A tryptophan, sitting in a loop just ahead of an exposed strand, is the landmark of this site on the DUF3846 domain-containing protein. A 63-residue minibinder pairs its first strand with that target strand and lays its helix across a neighbouring patch rich in leucine and proline.

Target: MLNYATLKPGELINFKEGVGSTYDLLKKEIQGTLALTSIEELDVWYDDGFLLKEEPLMPSLIIKNTPNPSITDWDVVICGNIMFASSNEDGDTISLTEEATKILSKFKLALLGTNPVWVYHNYEVKQS

Starting binder: NDRSRRLLQARKDGNTLTLMVGGVVVATIVRDEDGPTMTPENASERMARQLVAMKRALAKLLD

Computed backbone of the complex, before any changes:
Amino acid sequence: MLNYATLKPGELINFKEGVGSTYDLLKKEIQGTLALTSIEELDVWYDDGFLLKEEPLMPSLIIKNTPNPSITDWDVVICGNIMFASSNEDGDTISLTEEATKILSKFKLALLGTNPVWVYHNYEVKQS
Amino acid sequence: NDRSRRLLQARKDGNTLTLMVGGVVVATIVRDEDGPTMTPENASERMARQLVAMKRALAKLLD
């Protein structure tokens, strides 16, 4: 049983429990080409084929790497469905850890124009 | 060793937004009083079409 979370464009973060193989859960939730990027213990699974779809996928999550982006610190824009989990030292997918859940709690709902998106500020803030 | 890693990244410089996929710049958006203008670069026809369809949403990153 895997404790994980999902995020779809325009929706709230949804915490779930899943049974079966991690691969099957990922394919079910992402419905695309599985790819991974990580924020510390938080694994962020997404569809890296999103620009090859027949219809545009809207942004779901923006990971801001600096308050004032520069050529060396690019913000990340993830579109479409997202699945959040954690991994162990062997690279196996495991349930969200307390630390990963803490990172998720720092995601803030914002508007990109009229479209709701989630934003994570992936940099240190002096007064957390 | 061709990886299908298509992480979309964006960088703002004034009214110019540069879009990068997999380490390659694929488009620029320049916004002025007439609105955003996207110029695709190094992008397949399908990728460019999808980026153009997302232009207005992506241009809001300039705000």

The structures and all effects on binding are a prediction model's guesses, presumably reasonable, but not measurements. Mutations are always in the binder, and the residues they touch belong to the target.

The first mutant combines Met20Lys and Gln50Asn. Met20, on the second strand, lies against Trp74, while Gln50, in the helix, touches Leu51 and hydrogen-bonds to the Lys53 backbone. For this pair, predicted binding is much lower. No reliable pose emerges, so contacts cannot tell us why.

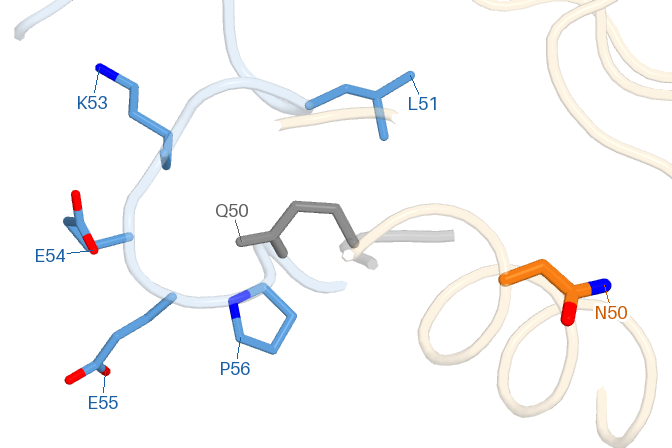
Gln50Asn laid onto the parent's pose, with the old side chain gray, the new one orange, and target residues including Leu51, Lys53 and Pro56 blue. These views use one predicted model apiece and draw its polar contacts as dashes; the description keeps to bonds found in a majority of the models.

Ser4Ala and Leu8Gly change a loop serine that grazes Asp48 and a first-strand leucine that rests on Phe50 and Val77. The prediction is strongly unfavorable, with no settled pose. Glycine may both remove packing and loosen the strand, though it is not tested alone.

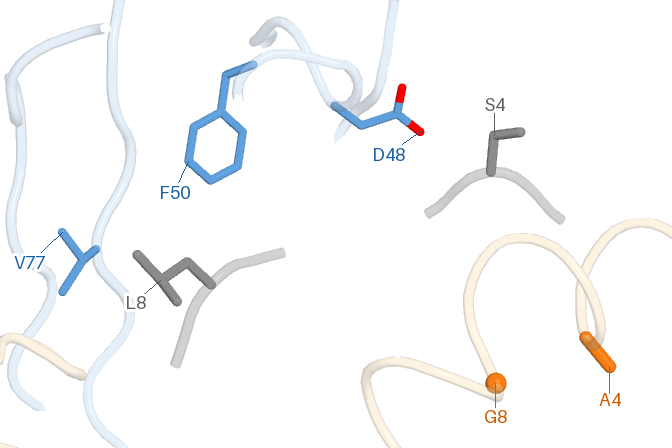
Leu8Gly and Ser4Ala laid onto the parent's pose, beside target Asp48, Phe50 and Val77.

Lys60Ala trims a lysine near the end of the helix that lies against Leu112 and Gly113. For predicted binding, it is beneficial. Alanine keeps only the Leu112 contact, suggesting that this hydrophobic spot has no use for a long, charged side chain. This mutant becomes the parent sequence.

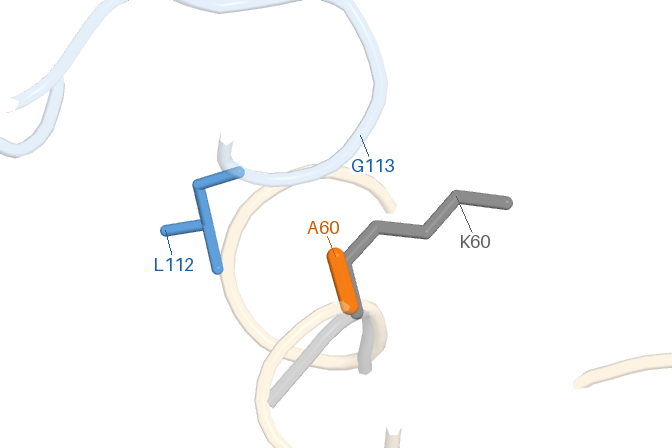
Lys60Ala beside target Leu112 and Gly113.

Arg6Glu reverses the charge of a loop residue that forms a salt bridge with Asp48. Modelled binding is lower. Glutamate only brushes Asp48 and Phe50, plausibly because like charges repel, and although binder Arg5 takes over the bridge, that apparently does not compensate.

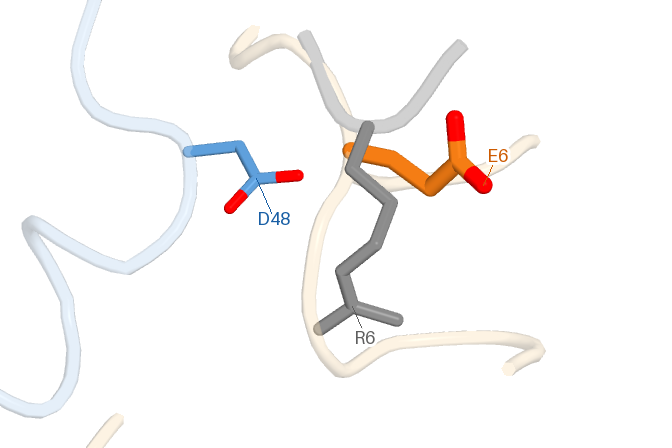
Arg6Glu beside target Asp48.

Next come Ser4Ala, Arg46Lys and Ala60Asp. Ser4 has no lasting contact here, Ala60 touches Leu112, and helix residue Arg46 holds Leu52 by packing and a hydrogen bond while bridging to Glu54. The computed effect is strongly unfavorable. Lys46 keeps the packing and bridge but loses the hydrogen bond, Asp60 bonds to the Gly113 backbone, and binder Thr18 leaves Trp74. The lost bond or the charge beside Leu112 could be responsible.

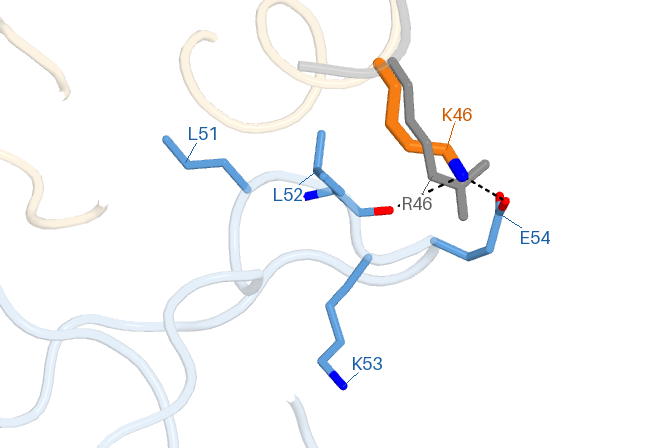
Arg46Lys beside target Leu51, Leu52, Lys53 and Glu54.

Leu8Phe, Gln9Val and Leu61Arg alter the strand's contacts with Phe50, Val77, Trp74 and Val76, and the helix's contact with Leu112. For predicted binding, the set is very detrimental. A charge at the hydrophobic helix end is one suspect, but without a trustworthy pose the three cannot be separated.

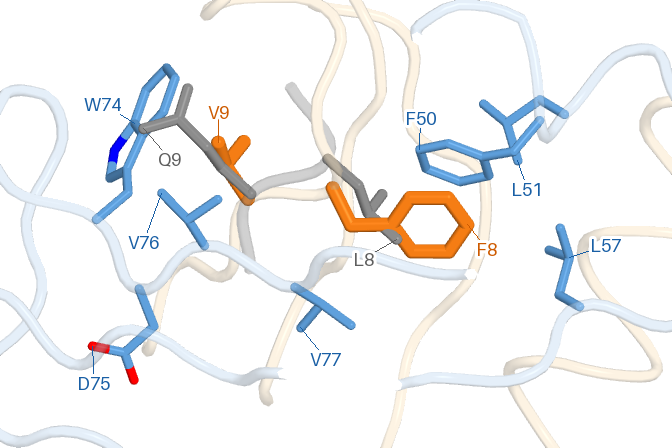
Leu8Phe and Gln9Val near target Phe50, Trp74, Val76 and Val77.

Leu7Phe, Leu8Ala and Met47Ile change three hydrophobic residues: loop Leu7 against Thr37, Tyr46 and Val76, Leu8 against Phe50 and Val77, and helix Met47 against Leu51. Expected binding is much lower. Phe7 keeps its partners and Ile47 adds Leu52, but Ala8 no longer reaches Phe50, and binder Ala53 leaves Pro56. The backbone bond to Val77 survives, hinting that strand pairing alone is insufficient.

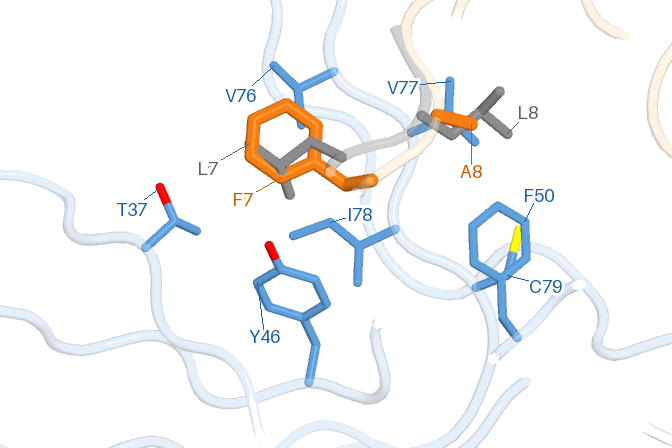
Leu7Phe and Leu8Ala near target Thr37, Tyr46, Phe50, Val76 and Val77.

Lys12Leu and Ala60His replace a first-strand lysine that skims Pro69 and the alanine on Leu112. The prediction is unfavorable. Leu12 remains marginal, while His60 extends to Gly113 as lysine did, making bulk at position 60 the likelier cause.

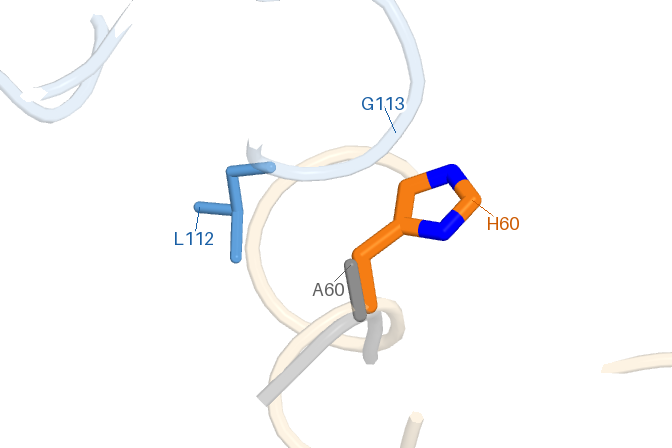
Ala60His beside target Leu112 and Gly113.

Arg6Ala, Ala10Phe and Lys12Leu change the arginine bridged to Asp48, the strand alanine whose backbone pairs with Asp75, and the lysine near Pro69. For modelled binding, the combination is neutral and is not carried forward. Phe10 keeps the pairing and packs against Ile62 and Asp75 through Val77, with further packing gained elsewhere. Those gains may offset losing the salt bridge and binder Gln50's bond to Lys53.

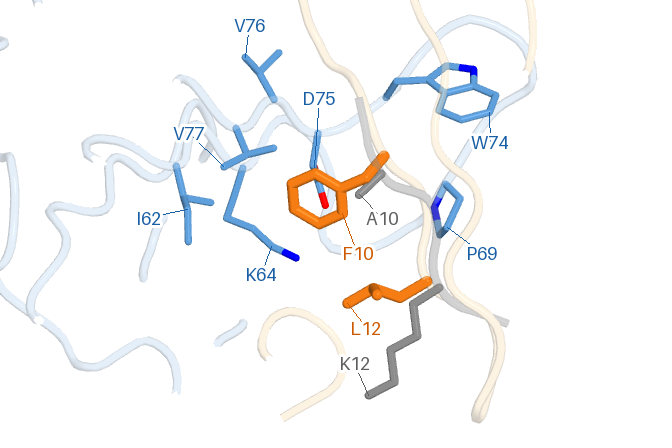
Ala10Phe and Lys12Leu near target Ile62, Pro69, Asp75 and Val77.

Arg3Asn and Leu7Ile both fall in the opening loop, where Arg3 has no regular partner and Leu7 nestles among Thr37, Tyr46 and Val76. Predicted binding is much lower, and the binder finds no dependable placement. Isoleucine's branching near the backbone may fit poorly here, although Arg3Asn could contribute.

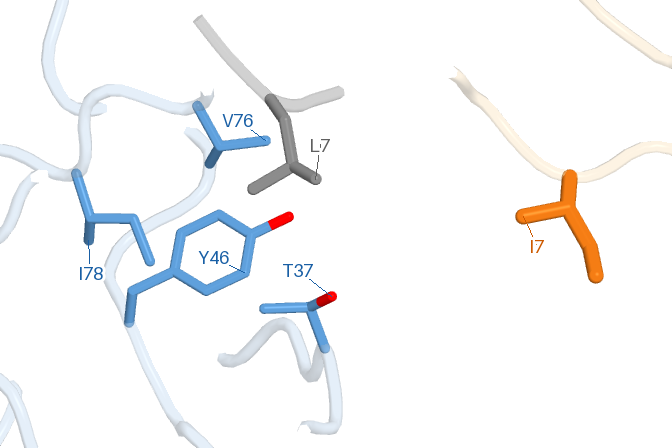
Leu7Ile laid onto the parent's pose, among target Thr37, Tyr46, Val76 and Ile78.

Arg46Met and Ala57Val are both in the helix. Arg46 engages Leu52 and Glu54, whereas Ala57 scarcely reaches Met58, Pro59, Leu112 and Asn115. The computed effect is favorable. Val57 now sits against Met58, Pro59 and Leu112, Met46 retains only the Leu52 packing, and binder Lys12 gains hydrogen bonds to Pro69 and Thr72. Valine probably fills spare hydrophobic space, though its share is not isolated. Both mutations enter the parent sequence.

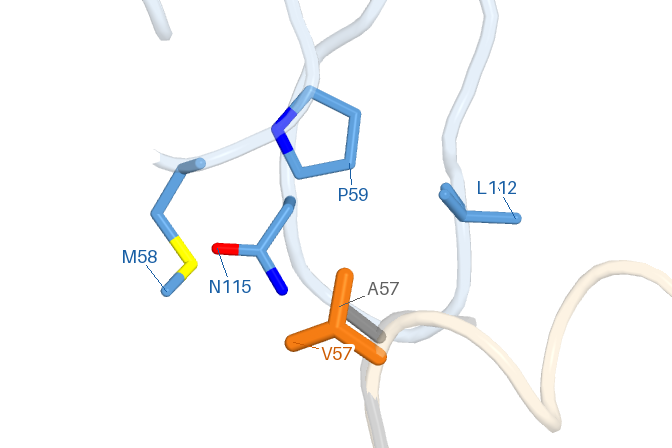
Ala57Val among target Met58, Pro59, Leu112 and Asn115.

Lys12Tyr, Met47Trp and Gln50Tyr introduce three aromatics. Lys12 contacts Pro69, Ser70 and Thr72, Met47 and Gln50 share Leu51, and Gln50 also bonds to the Lys53 and Glu54 backbone. For predicted binding, this is very detrimental. Crowding around target Leu51 is conceivable, but there is no firm pose to check.

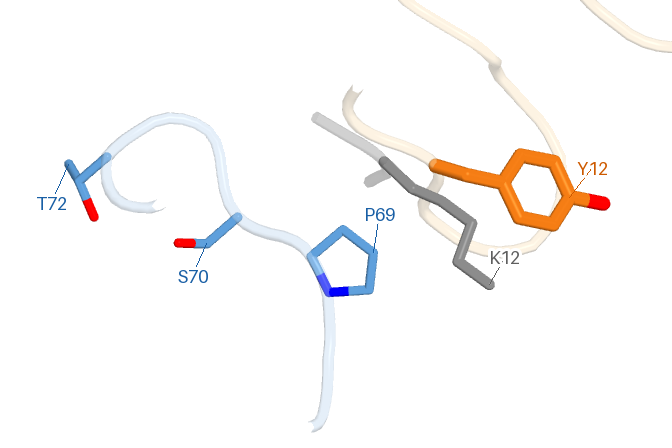
Lys12Tyr beside target Pro69, Ser70 and Thr72.

Arg6Lys and Ala60Met change the residues facing Asp48 and Leu112. Modelled binding is much lower. Lys6 still touches Asp48 but loses a hydrogen bond to it, Met60 reaches Gly113, and binder Lys12 loses bonds to Pro69 and Thr72. Size at position 60 is again suspect, though either mutation could matter.

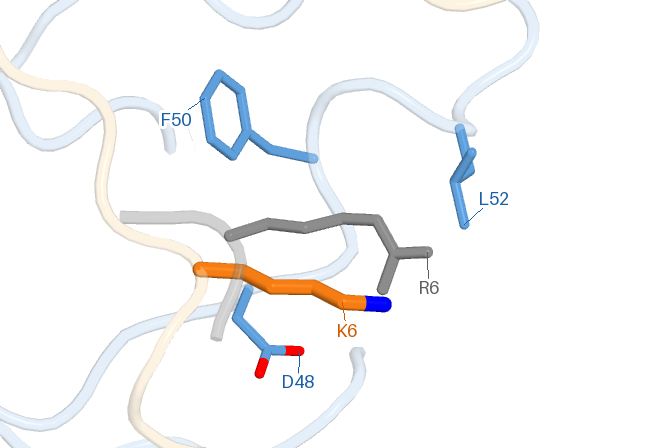
Arg6Lys near target Asp48, Phe50 and Leu52.

Gln50Asn alone shortens the amide that lies on Leu51 and bonds to the Lys53 and Glu54 backbone. The prediction is strongly unfavorable, with no convincing pose. In this parent sequence, the shorter side chain may struggle to reach its partners.

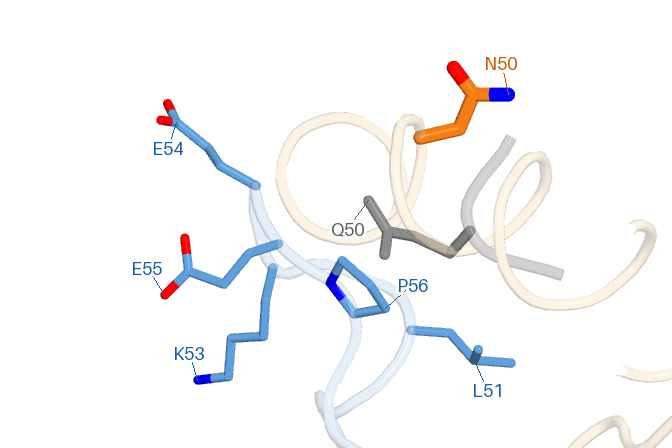
Gln50Asn laid onto the parent's pose, near target Leu51, Lys53 and Glu54.

Leu8Phe and Ala10Asn change the strand residues paired with Val77 and Asp75, the former also touching Phe50. For expected binding, the pair is neutral, and the parent sequence stays. Both backbone bonds persist and Phe8 covers Phe50 and Val77, so another large hydrophobe seems acceptable. Elsewhere, binder Leu7 and Leu61 gain packing while Lys12 loses its hydrogen bonds.

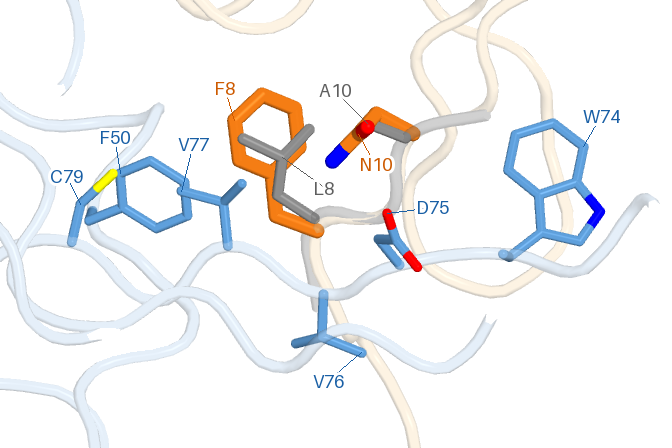
Leu8Phe and Ala10Asn near target Phe50, Asp75 and Val77.

Arg11Lys and Met47Val shorten a strand residue lying on Thr72 and Trp74 and a helix residue lying on Leu51. Computed binding is much lower. Packing may suffer at both places, but the pose is too uncertain to say.

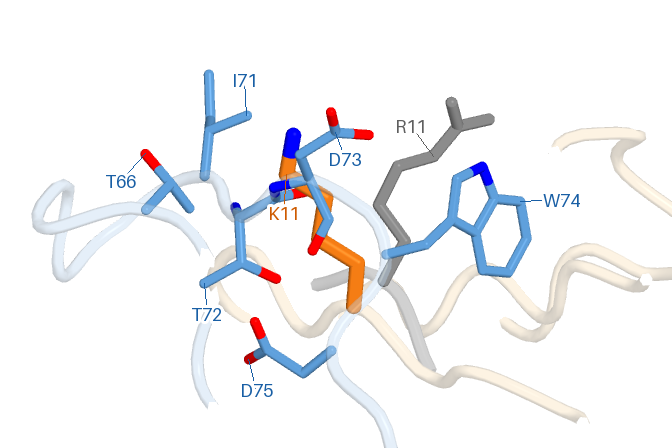
Arg11Lys laid onto the parent's pose, near target Ile71, Thr72 and Trp74.

Met20Lys, Met46Arg and Gln50Asn replace the methionines on Trp74 and Leu52 and the glutamine bonded to Lys53 and Glu54. The prediction is favorable, and all three are kept. Lys20 stays against Trp74, Arg46 hydrogen-bonds to the Leu52 and Lys53 backbone, and Asn50 bonds to the Leu51 and Lys53 backbone while touching Leu51 and Pro56. Binder Lys12 loses its bond to Pro69. This sequence differs from the first mutant only by Val57 and Ala60, which may seat the helix so that arginine and asparagine can grip the target backbone together.

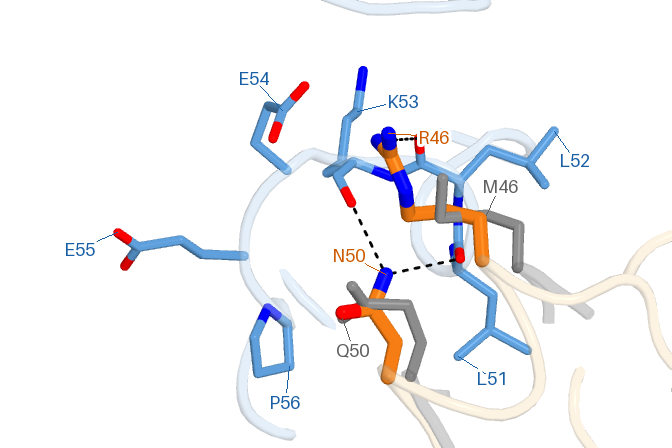
Gln50Asn and Met46Arg along target Leu51 through Pro56.

That mutant is the best overall, predicted to bind far better than the start and with a confidently modelled interface. Its net changes are Met20Lys, Gln50Asn, Ala57Val and Lys60Ala.

Final binder: NDRSRRLLQARKDGNTLTLKVGGVVVATIVRDEDGPTMTPENASERMARNLVAMKRVLAALLD

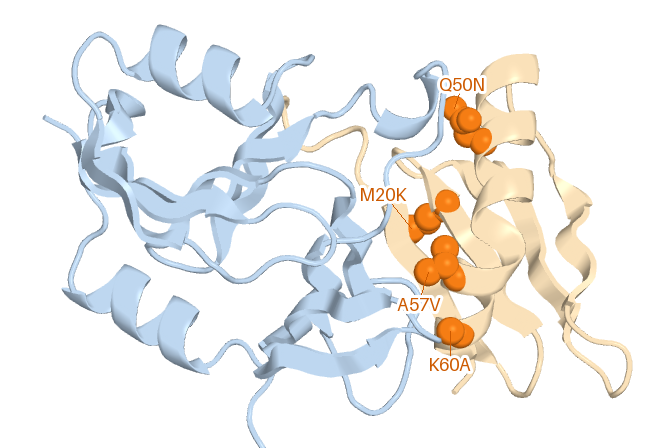
The final complex, with the target pale blue, the binder pale orange, and side chains that differ from the start as orange spheres.

The predictions favor a binder strand paired through positions 8 and 10 with target Val77 and Asp75. Position 8 suits a large hydrophobe that reaches Phe50, while position 10 appears tolerant. The preferred designs keep Leu7 against target Tyr46 and Val76, Arg6 near Asp48, and long side chains at 11 and 20 against Trp74.

Along the binder helix, they favor Met47 on target Leu51, hydrogen-bond donors at 46 and 50 facing the backbone around Lys53, and Val57, Ala60 and Leu61 around Leu112. They argue against an acid at position 6 and bulk or charge at 60, and, from combined mutations only, against a tiny residue at 8 or aromatics at 47 and 50. Asparagine at 50 is favored only in the company of the other final residues, so it should be judged in the sequence that will carry it.